# Fitting a minibinder to a DNA methylase from Pseudomonadaceae

How does a small helical protein grip a surface that mixes charged side chains with very short ones? That was the problem at this site on a Pseudomonadaceae DNA methylase. Acidic and basic residues lay beside a tyrosine, several alanines and exposed backbone carbonyls, and any polar group that a binder buried would need compensation for the water it lost.

Target sequence: MNKSISASDLGIHLKDADEGGLFKWFIASFLMGKRIQAEIAAQAYRVIVEKHGRDTPRKLGGCTHRQLVAMLGEAHYVRYDETTATRLLNLCKKLSDEYAGKIGQIQAASADRQTFEKRLLEFDGVGPKTLEIFMRDAAAVLY

Starting 67-residue binder: SENLTPAQRRRERKLLHQRSALKSLIAHSEERLAGAGGDDEVREKALRTIAAWSGAVREVDRQLAAL

Predicted starting complex, target first:
């Protein structure tokens, strides 16, 4: 029985719906939403966001596919590395293009929690598991 | 307006906040459209996004009118 990894476990600050924290937790939740050990997903988060400083949609979305695959490889996140790299780039592009780079803008544009969750599910590779992980910690600061 | 219940006033405030956020997203997409520089894909996506948010504003306005 694997222990779930929280935003707090990764040092992600969500208080007051902090946008930097929301984006970081969304990325972490995306990585943990795959069939990969939670510890490997956490390490992939730390490599991308902390070691390589890709902690905003602009910075992460500015990576090449090759750069992201290499970062995932540093974390031993290798089973789905090429697809994950593509989806991370698509996620950052959609967030930047449609929501001005802010998770909080998705929530503000949504009439209710159900609509907010539906919009999150429209991101490539964001499924019910990613949404469940994300909302576990984010719901308290958004709703 | 001046006859709204407290619950209706809370809903009105939420709808006005949502309306403002949607208009900000429209403005963002209009800036992307203006900066597309002949890139057809960027232009088409921006137009679709503007249309989607404009539709959402119309729905918010319909709900405001029903208060």
């Amino acid at each position: 029985m694997n222990k779930s990894i929280s935003a707090s476990d990764l040092g992600i600050h969500l208080k007051d719906a902090d946008e930097g924290g929301l984006f970081k937790w969304f990325i972490a939740s995306f990585l943990m939403g795959k069939r990969i050990q939670a510890e490997i997903a956490a390490q992939a988060y730390r490599v991308i966001v902390e070691k390589h400083g890709r902690d905003t949609p602009r910075k992460l979305g500015g990576c090449t596919h090759r750069q992201l695959v290499a970062m995932l490889g540093e974390a031993h996140y290798v089973r789905y590395d090429e697809t994950t790299a593509t989806r991370l780039l698509n996620l950052c592009k959609k967030l930047s293009d449609e929501y001005a780079g802010k998770i909080g803008q998705i929530q503000a544009a949504s009439a209710d929690r159900q609509t907010f969750e539906k919009r999150l599910l429209e991101f490539d590779g964001v499924g019910p598991k990613t949404l469940e992980i994300f909302m576990r910690d984010a719901a308290a600061v958004l709703y | 307006s001046e006859n709204l219940t407290p619950a209706q006033r809370r809903r009105e405030r939420k709808l006005l906040h949502q309306r403002s956020a949607l208009k900000s997203l429209i403005a963002h997409s209009e800036e992307r459209l203006a900066g597309a520089g002949g890139d057809d894909e960027v232009r088409e996506k921006a137009l679709r996004t503007i249309a989607a948010w404009s539709g959402a504003v119309r729905e918010v306005d319909r709900q405001l009118a029903a208060l």

The binder's first helix ran from the target's Ala108, Ala109 and Ala111, past Tyr99 and Gln105, to Asp97. Its second helix faced the target's Glu98, Tyr99 and Arg119. Each mutant was built from the incumbent, the best design so far, and compared with it. All structures and outcomes here were computed from predicted interfaces, not measured.

## 1. Ala21 to Gly

The Ala21 to Gly variant showed reduced predicted binding. The binder's alanine had rested against the target's Ala108, and with glycine the complex could not be placed reliably. Glycine removes the methyl group and loosens helices, and either effect may have contributed.

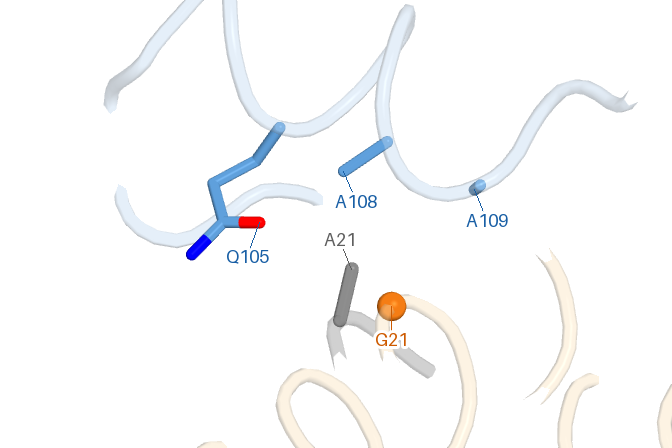
Ala21 to Gly, with the old side chain in gray, the new residue in orange and the target's Gln105, Ala108 and Ala109 in blue. Throughout, dashed lines are the polar contacts of just the one model drawn; the text counts only contacts that most of the models share.

## 2. Leu22 to Ala

From what the model said, Leu22 to Ala likely diminished binding. Leucine had covered the target's Ala109, and the mutant had no dependable binding arrangement. A lone methyl was probably too short to reach so small a partner.

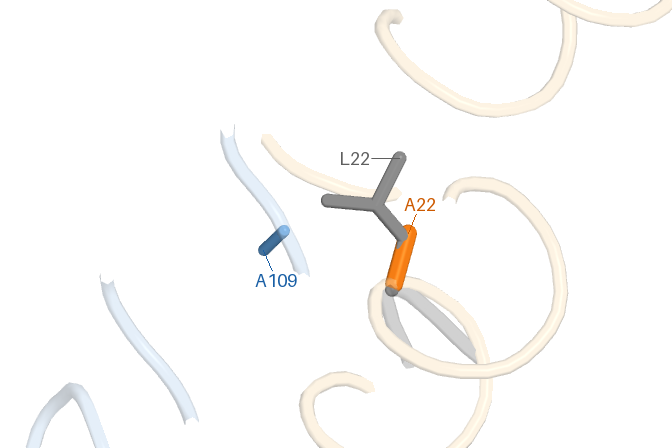
Leu22 to Ala beside the target's Ala109.

## 3. His17 to Ile and Arg32 to Tyr

Replacing His17 with Ile and Arg32 with Tyr severely compromised predicted affinity. His17 had only grazed the target's Ala108, whereas Arg32 had formed a salt bridge with the target's Asp97, despite the like charge of its Lys93 nearby. The mutant's placement was uncertain. Tyrosine cannot form that bridge, but the two replacements were not separated.

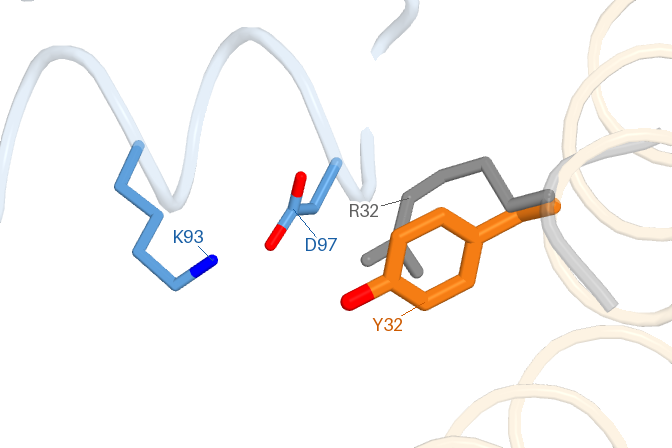
Arg32 to Tyr near the target's Lys93 and Asp97.

## 4. Gln18 to His and Leu25 to His

Computationally, the binder carrying Gln18 to His and Leu25 to His bound far less favorably than the incumbent. Gln18 had hydrogen-bonded to the backbone of the target's Ala109 and lain against Ala109 and Ala111, while Leu25 had nestled against the target's Tyr99 and Gln105. No trustworthy complex emerged. A rigid, polar ring might have suited neither job.

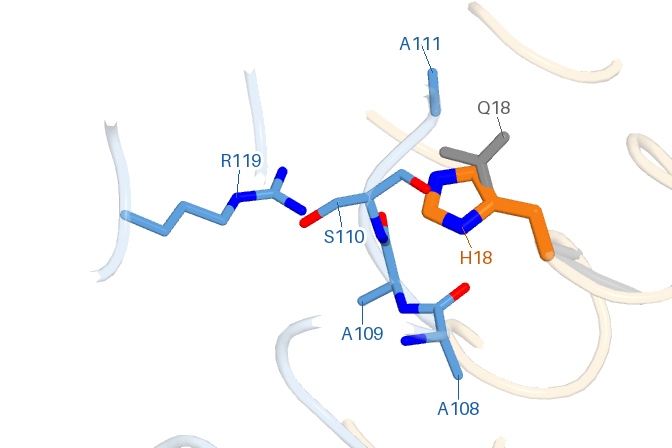
Gln18 to His, overlaid on the earlier design's pose, with the target's Ala108, Ala109, Ser110, Ala111 and Arg119.

## 5. Lys45 to His

Lys45 to His in the binder likely made a far better binder than the incumbent. The lysine, on the second helix, had merely brushed the target's Lys93. Histidine instead lay against the target's Glu98 and hydrogen-bonded to it. Trading a positive charge near another lysine for a hydrogen bond to a carboxylate plausibly explained the gain. This mutant became the incumbent.

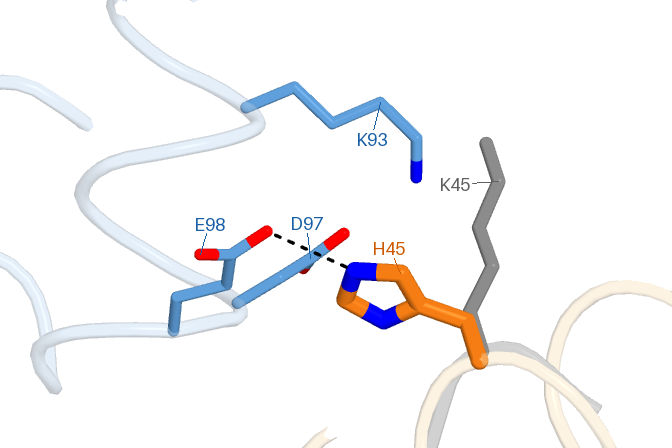
Lys45 to His among the target's Lys93, Asp97 and Glu98.

## 6. Lys23 to Gln

The Lys23 to Gln variant behaved as an improved binder in the prediction. Neither side chain made steady contact with the target, so the contacts did not explain the result. Gln23 was carried forward alongside His45.

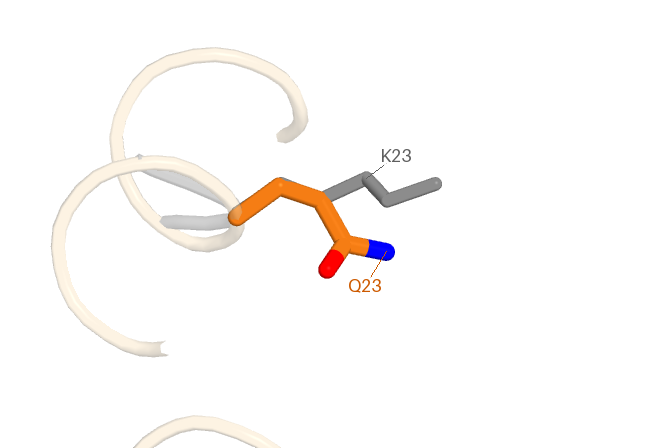
Lys23 to Gln, with no target residue close enough to be drawn.

## 7. Ser29 to Leu

The Ser29 to Leu variant showed greatly reduced predicted binding. Serine had sat at the fringe of the target's Asp97, and the mutant could not be positioned with confidence. A bulky nonpolar group may have crowded that carboxylate or screened it from water.

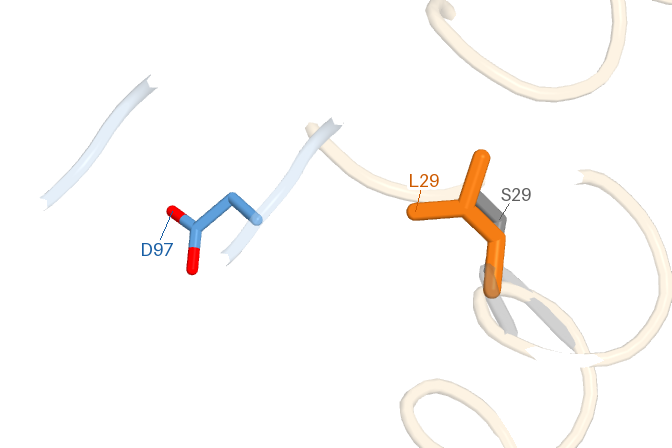
Ser29 to Leu beside the target's Asp97.

## 8. Gln18 to Asp and Ser24 to Ile

According to the model, Gln18 to Asp with Ser24 to Ile likely weakened binding sharply, leaving the geometry unresolved. Aspartate is shorter than glutamine and cannot normally donate a hydrogen bond to the backbone of the target's Ala109. Ser24 had only skimmed the target's Gln105, though isoleucine there could have shared the blame.

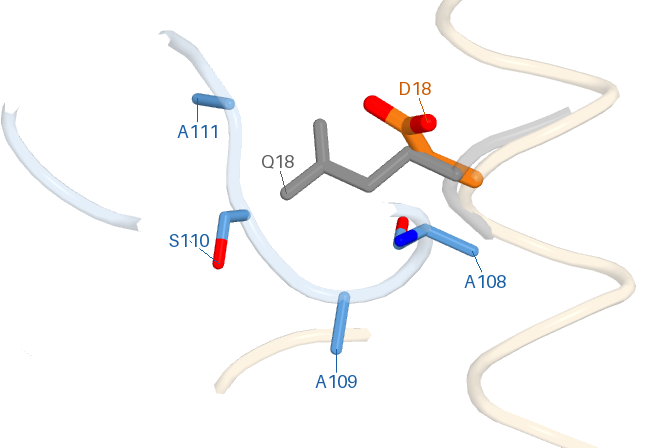
Gln18 to Asp near the target's Ala108, Ala109, Ser110 and Ala111.

## 9. Leu25 to Val and Arg32 to Lys

Replacing Leu25 with Val and Arg32 with Lys heavily compromised predicted affinity, and no convincing arrangement was found. Valine has less reach toward the target's Tyr99 and Gln105. Lysine keeps the charge but lacks arginine's broad guanidinium group for pairing with the target's Asp97. Either change, or both, could have been responsible.

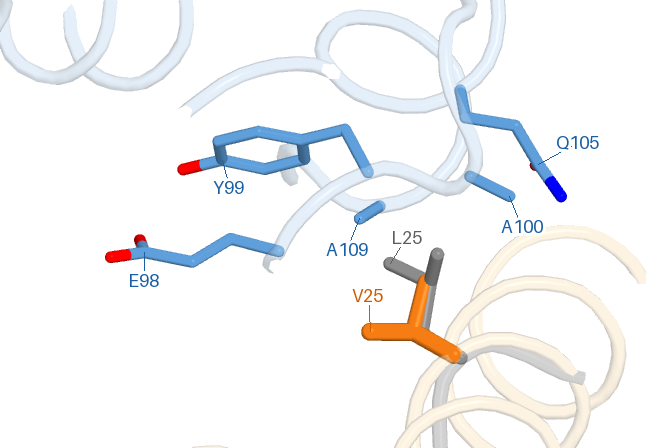
Leu25 to Val, overlaid on the earlier design's pose, with the target's Glu98, Tyr99, Ala100, Gln105 and Ala109.

## 10. Leu22 to Ile and Leu25 to Ile

Computationally, the binder carrying Leu22 to Ile and Leu25 to Ile bound comparably to the incumbent. Ile22 still covered the target's Ala109, and Ile25 kept the target's Tyr99 but lost Gln105. The binder's Ala21 and Trp53 also gained contact with that Ala109. Preserving nonpolar volume apparently sufficed, but the incumbent kept its leucines.

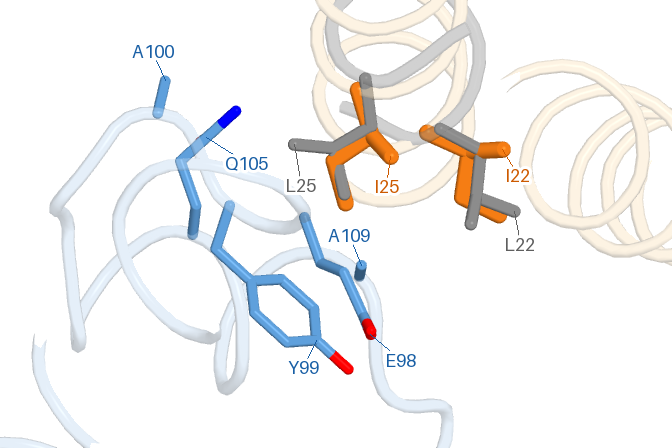
Leu22 to Ile and Leu25 to Ile with the target's Glu98, Tyr99, Ala100, Gln105 and Ala109.

## 11. Arg32 to Asp

Arg32 to Asp in the binder likely made a far poorer binder than the incumbent. It put a negative charge where arginine had paired with the target's Asp97, and the model settled on no reliable complex. A lost salt bridge and added repulsion were the probable causes, consistent with both earlier mutants lacking Arg32.

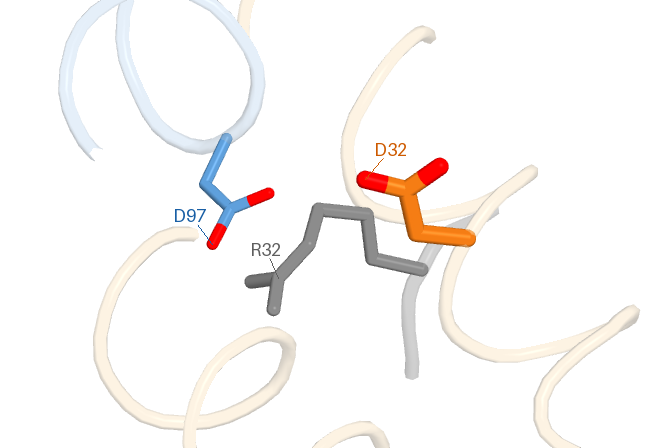
Arg32 to Asp beside the target's Asp97.

## 12. Thr49 to Met and Ala52 to Lys

The variant with Thr49 to Met and Ala52 to Lys behaved as an improved binder in the prediction. In the incumbent, Thr49 had made only glancing contact with the target's Glu98, and Ala52 had no steady partner. The longer methionine settled against Glu98, while lysine formed a salt bridge with the target's Glu122, although it also approached the target's positive Arg119. Either new contact could have helped, and both replacements were carried forward.

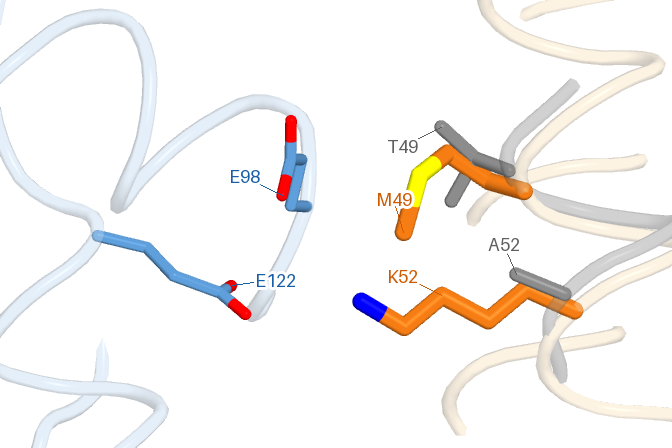
Thr49 to Met and Ala52 to Lys with the target's Glu98 and Glu122.

## 13. Met49 to Gln

The Met49 to Gln variant showed essentially unchanged predicted binding. Glutamine lay against the target's Glu98 as methionine had, suggesting that a long, flexible side chain served here whether polar or not. Met49 stayed.

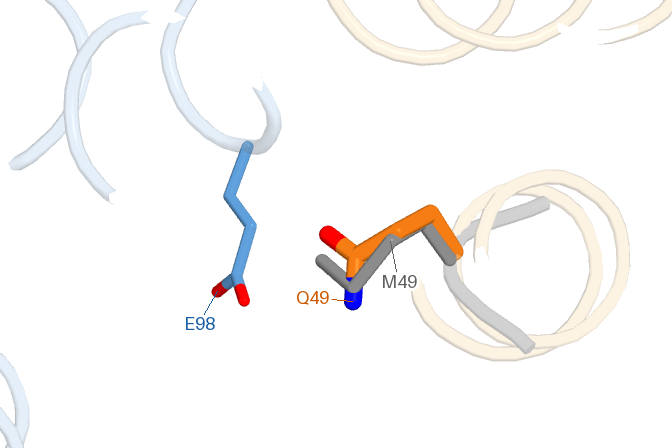
Met49 to Gln beside the target's Glu98.

## 14. Leu22 to Tyr

From what the model said, Leu22 to Tyr likely diminished binding. Tyrosine kept contact with the target's Ala109 and added a hydrogen bond to its backbone, and the binder's Trp53 also reached that alanine. However, the binder's Gln18 lost both its hydrogen bond and its close contact with Ala109. The ring seemed to displace an interaction worth more than those it brought.

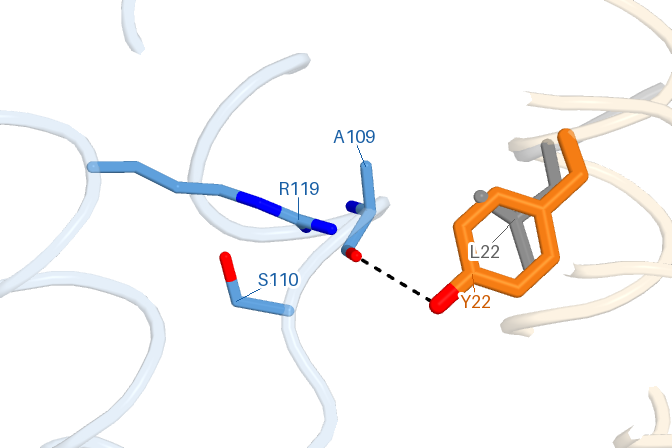
Leu22 to Tyr near the target's Ala109, Ser110 and Arg119.

## 15. Ala21 to Leu

The Ala21 to Leu replacement severely compromised predicted affinity. Leucine still met the target's Ala108, and the binder's Trp53 gained the target's Ala109, but Gln18 again lost its hold on that residue. Extra bulk probably shifted the helix. Together with the glycine mutant, this suggested a space sized for a methyl group.

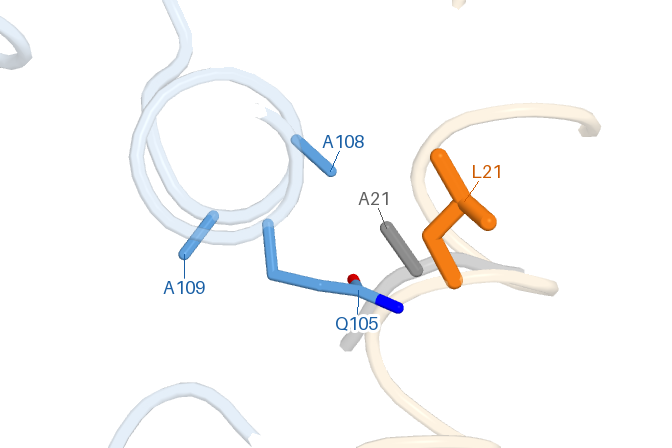
Ala21 to Leu with the target's Gln105, Ala108 and Ala109.

## 16. Ala21 to His and Trp53 to Glu

Computationally, the binder carrying Ala21 to His and Trp53 to Glu bound far less favorably than the incumbent, with no well-defined placement. Histidine added bulk opposite the target's Ala108, while glutamate removed the broad ring that had leaned on the target's Tyr99 and Arg119. Both were plausible liabilities, and their shares remained unknown.

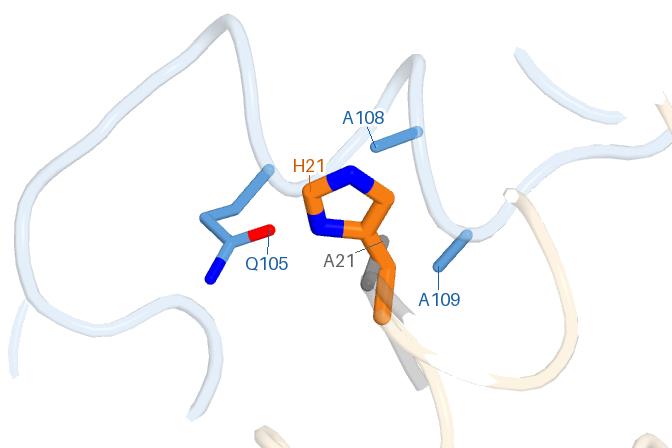
Ala21 to His with the target's Gln105, Ala108 and Ala109.

## 17. Ser24 to Tyr

Ser24 to Tyr in the binder was likely on par with the incumbent. Where serine had hardly met the target's Gln105, tyrosine lay across both it and the target's Ala100, but the binder's Leu25 lost its own contact with Gln105. The gain and loss may have cancelled, and Ser24 stayed.

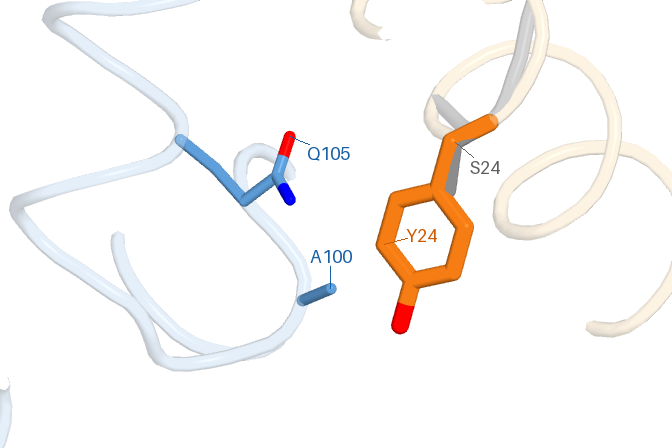
Ser24 to Tyr with the target's Ala100 and Gln105.

## What this target wants from a binder

The best design was mutant 12, carrying Lys23 to Gln, Lys45 to His, Thr49 to Met and Ala52 to Lys. It was predicted to bind far better than the start, with a confidently modelled interface.

Final sequence: SENLTPAQRRRERKLLHQRSALQSLIAHSEERLAGAGGDDEVREHALRMIAKWSGAVREVDRQLAAL

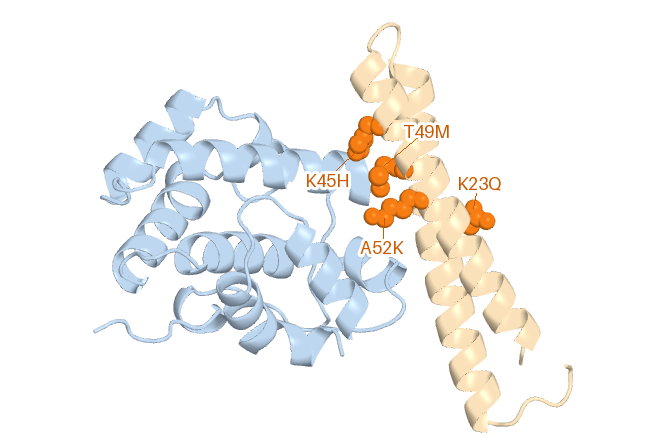
The whole final complex, with the target in pale blue, the binder in pale orange and the side chains that differ from the start as orange spheres.

On the first helix, the predictions favored a close fit to the target's alanines: Ala21 against Ala108, Gln18 bonding to the backbone of Ala109, and a leucine-sized nonpolar group at binder position 22. Position 25 suited a similar group against the target's Tyr99, and Arg32 paired with the target's Asp97. The binder's His28, never varied, hydrogen-bonded to the backbone of the target's Ser96 and Asp97.

On the second helix, they favored His45 bonding to the target's Glu98, the clearest single gain, with methionine or glutamine at position 49 against the same residue. Lys52 reached the target's Glu122 and Trp53 covered its Tyr99 and Arg119, though neither was tested alone. Gln23 was preferred for reasons the contacts did not reveal.

The predictions argued against glycine or bulk at binder position 21, alanine or tyrosine at 22, leucine at 29 and an acid at 32. Above all, they discouraged new contacts made at the expense of Gln18's hold on the target's backbone.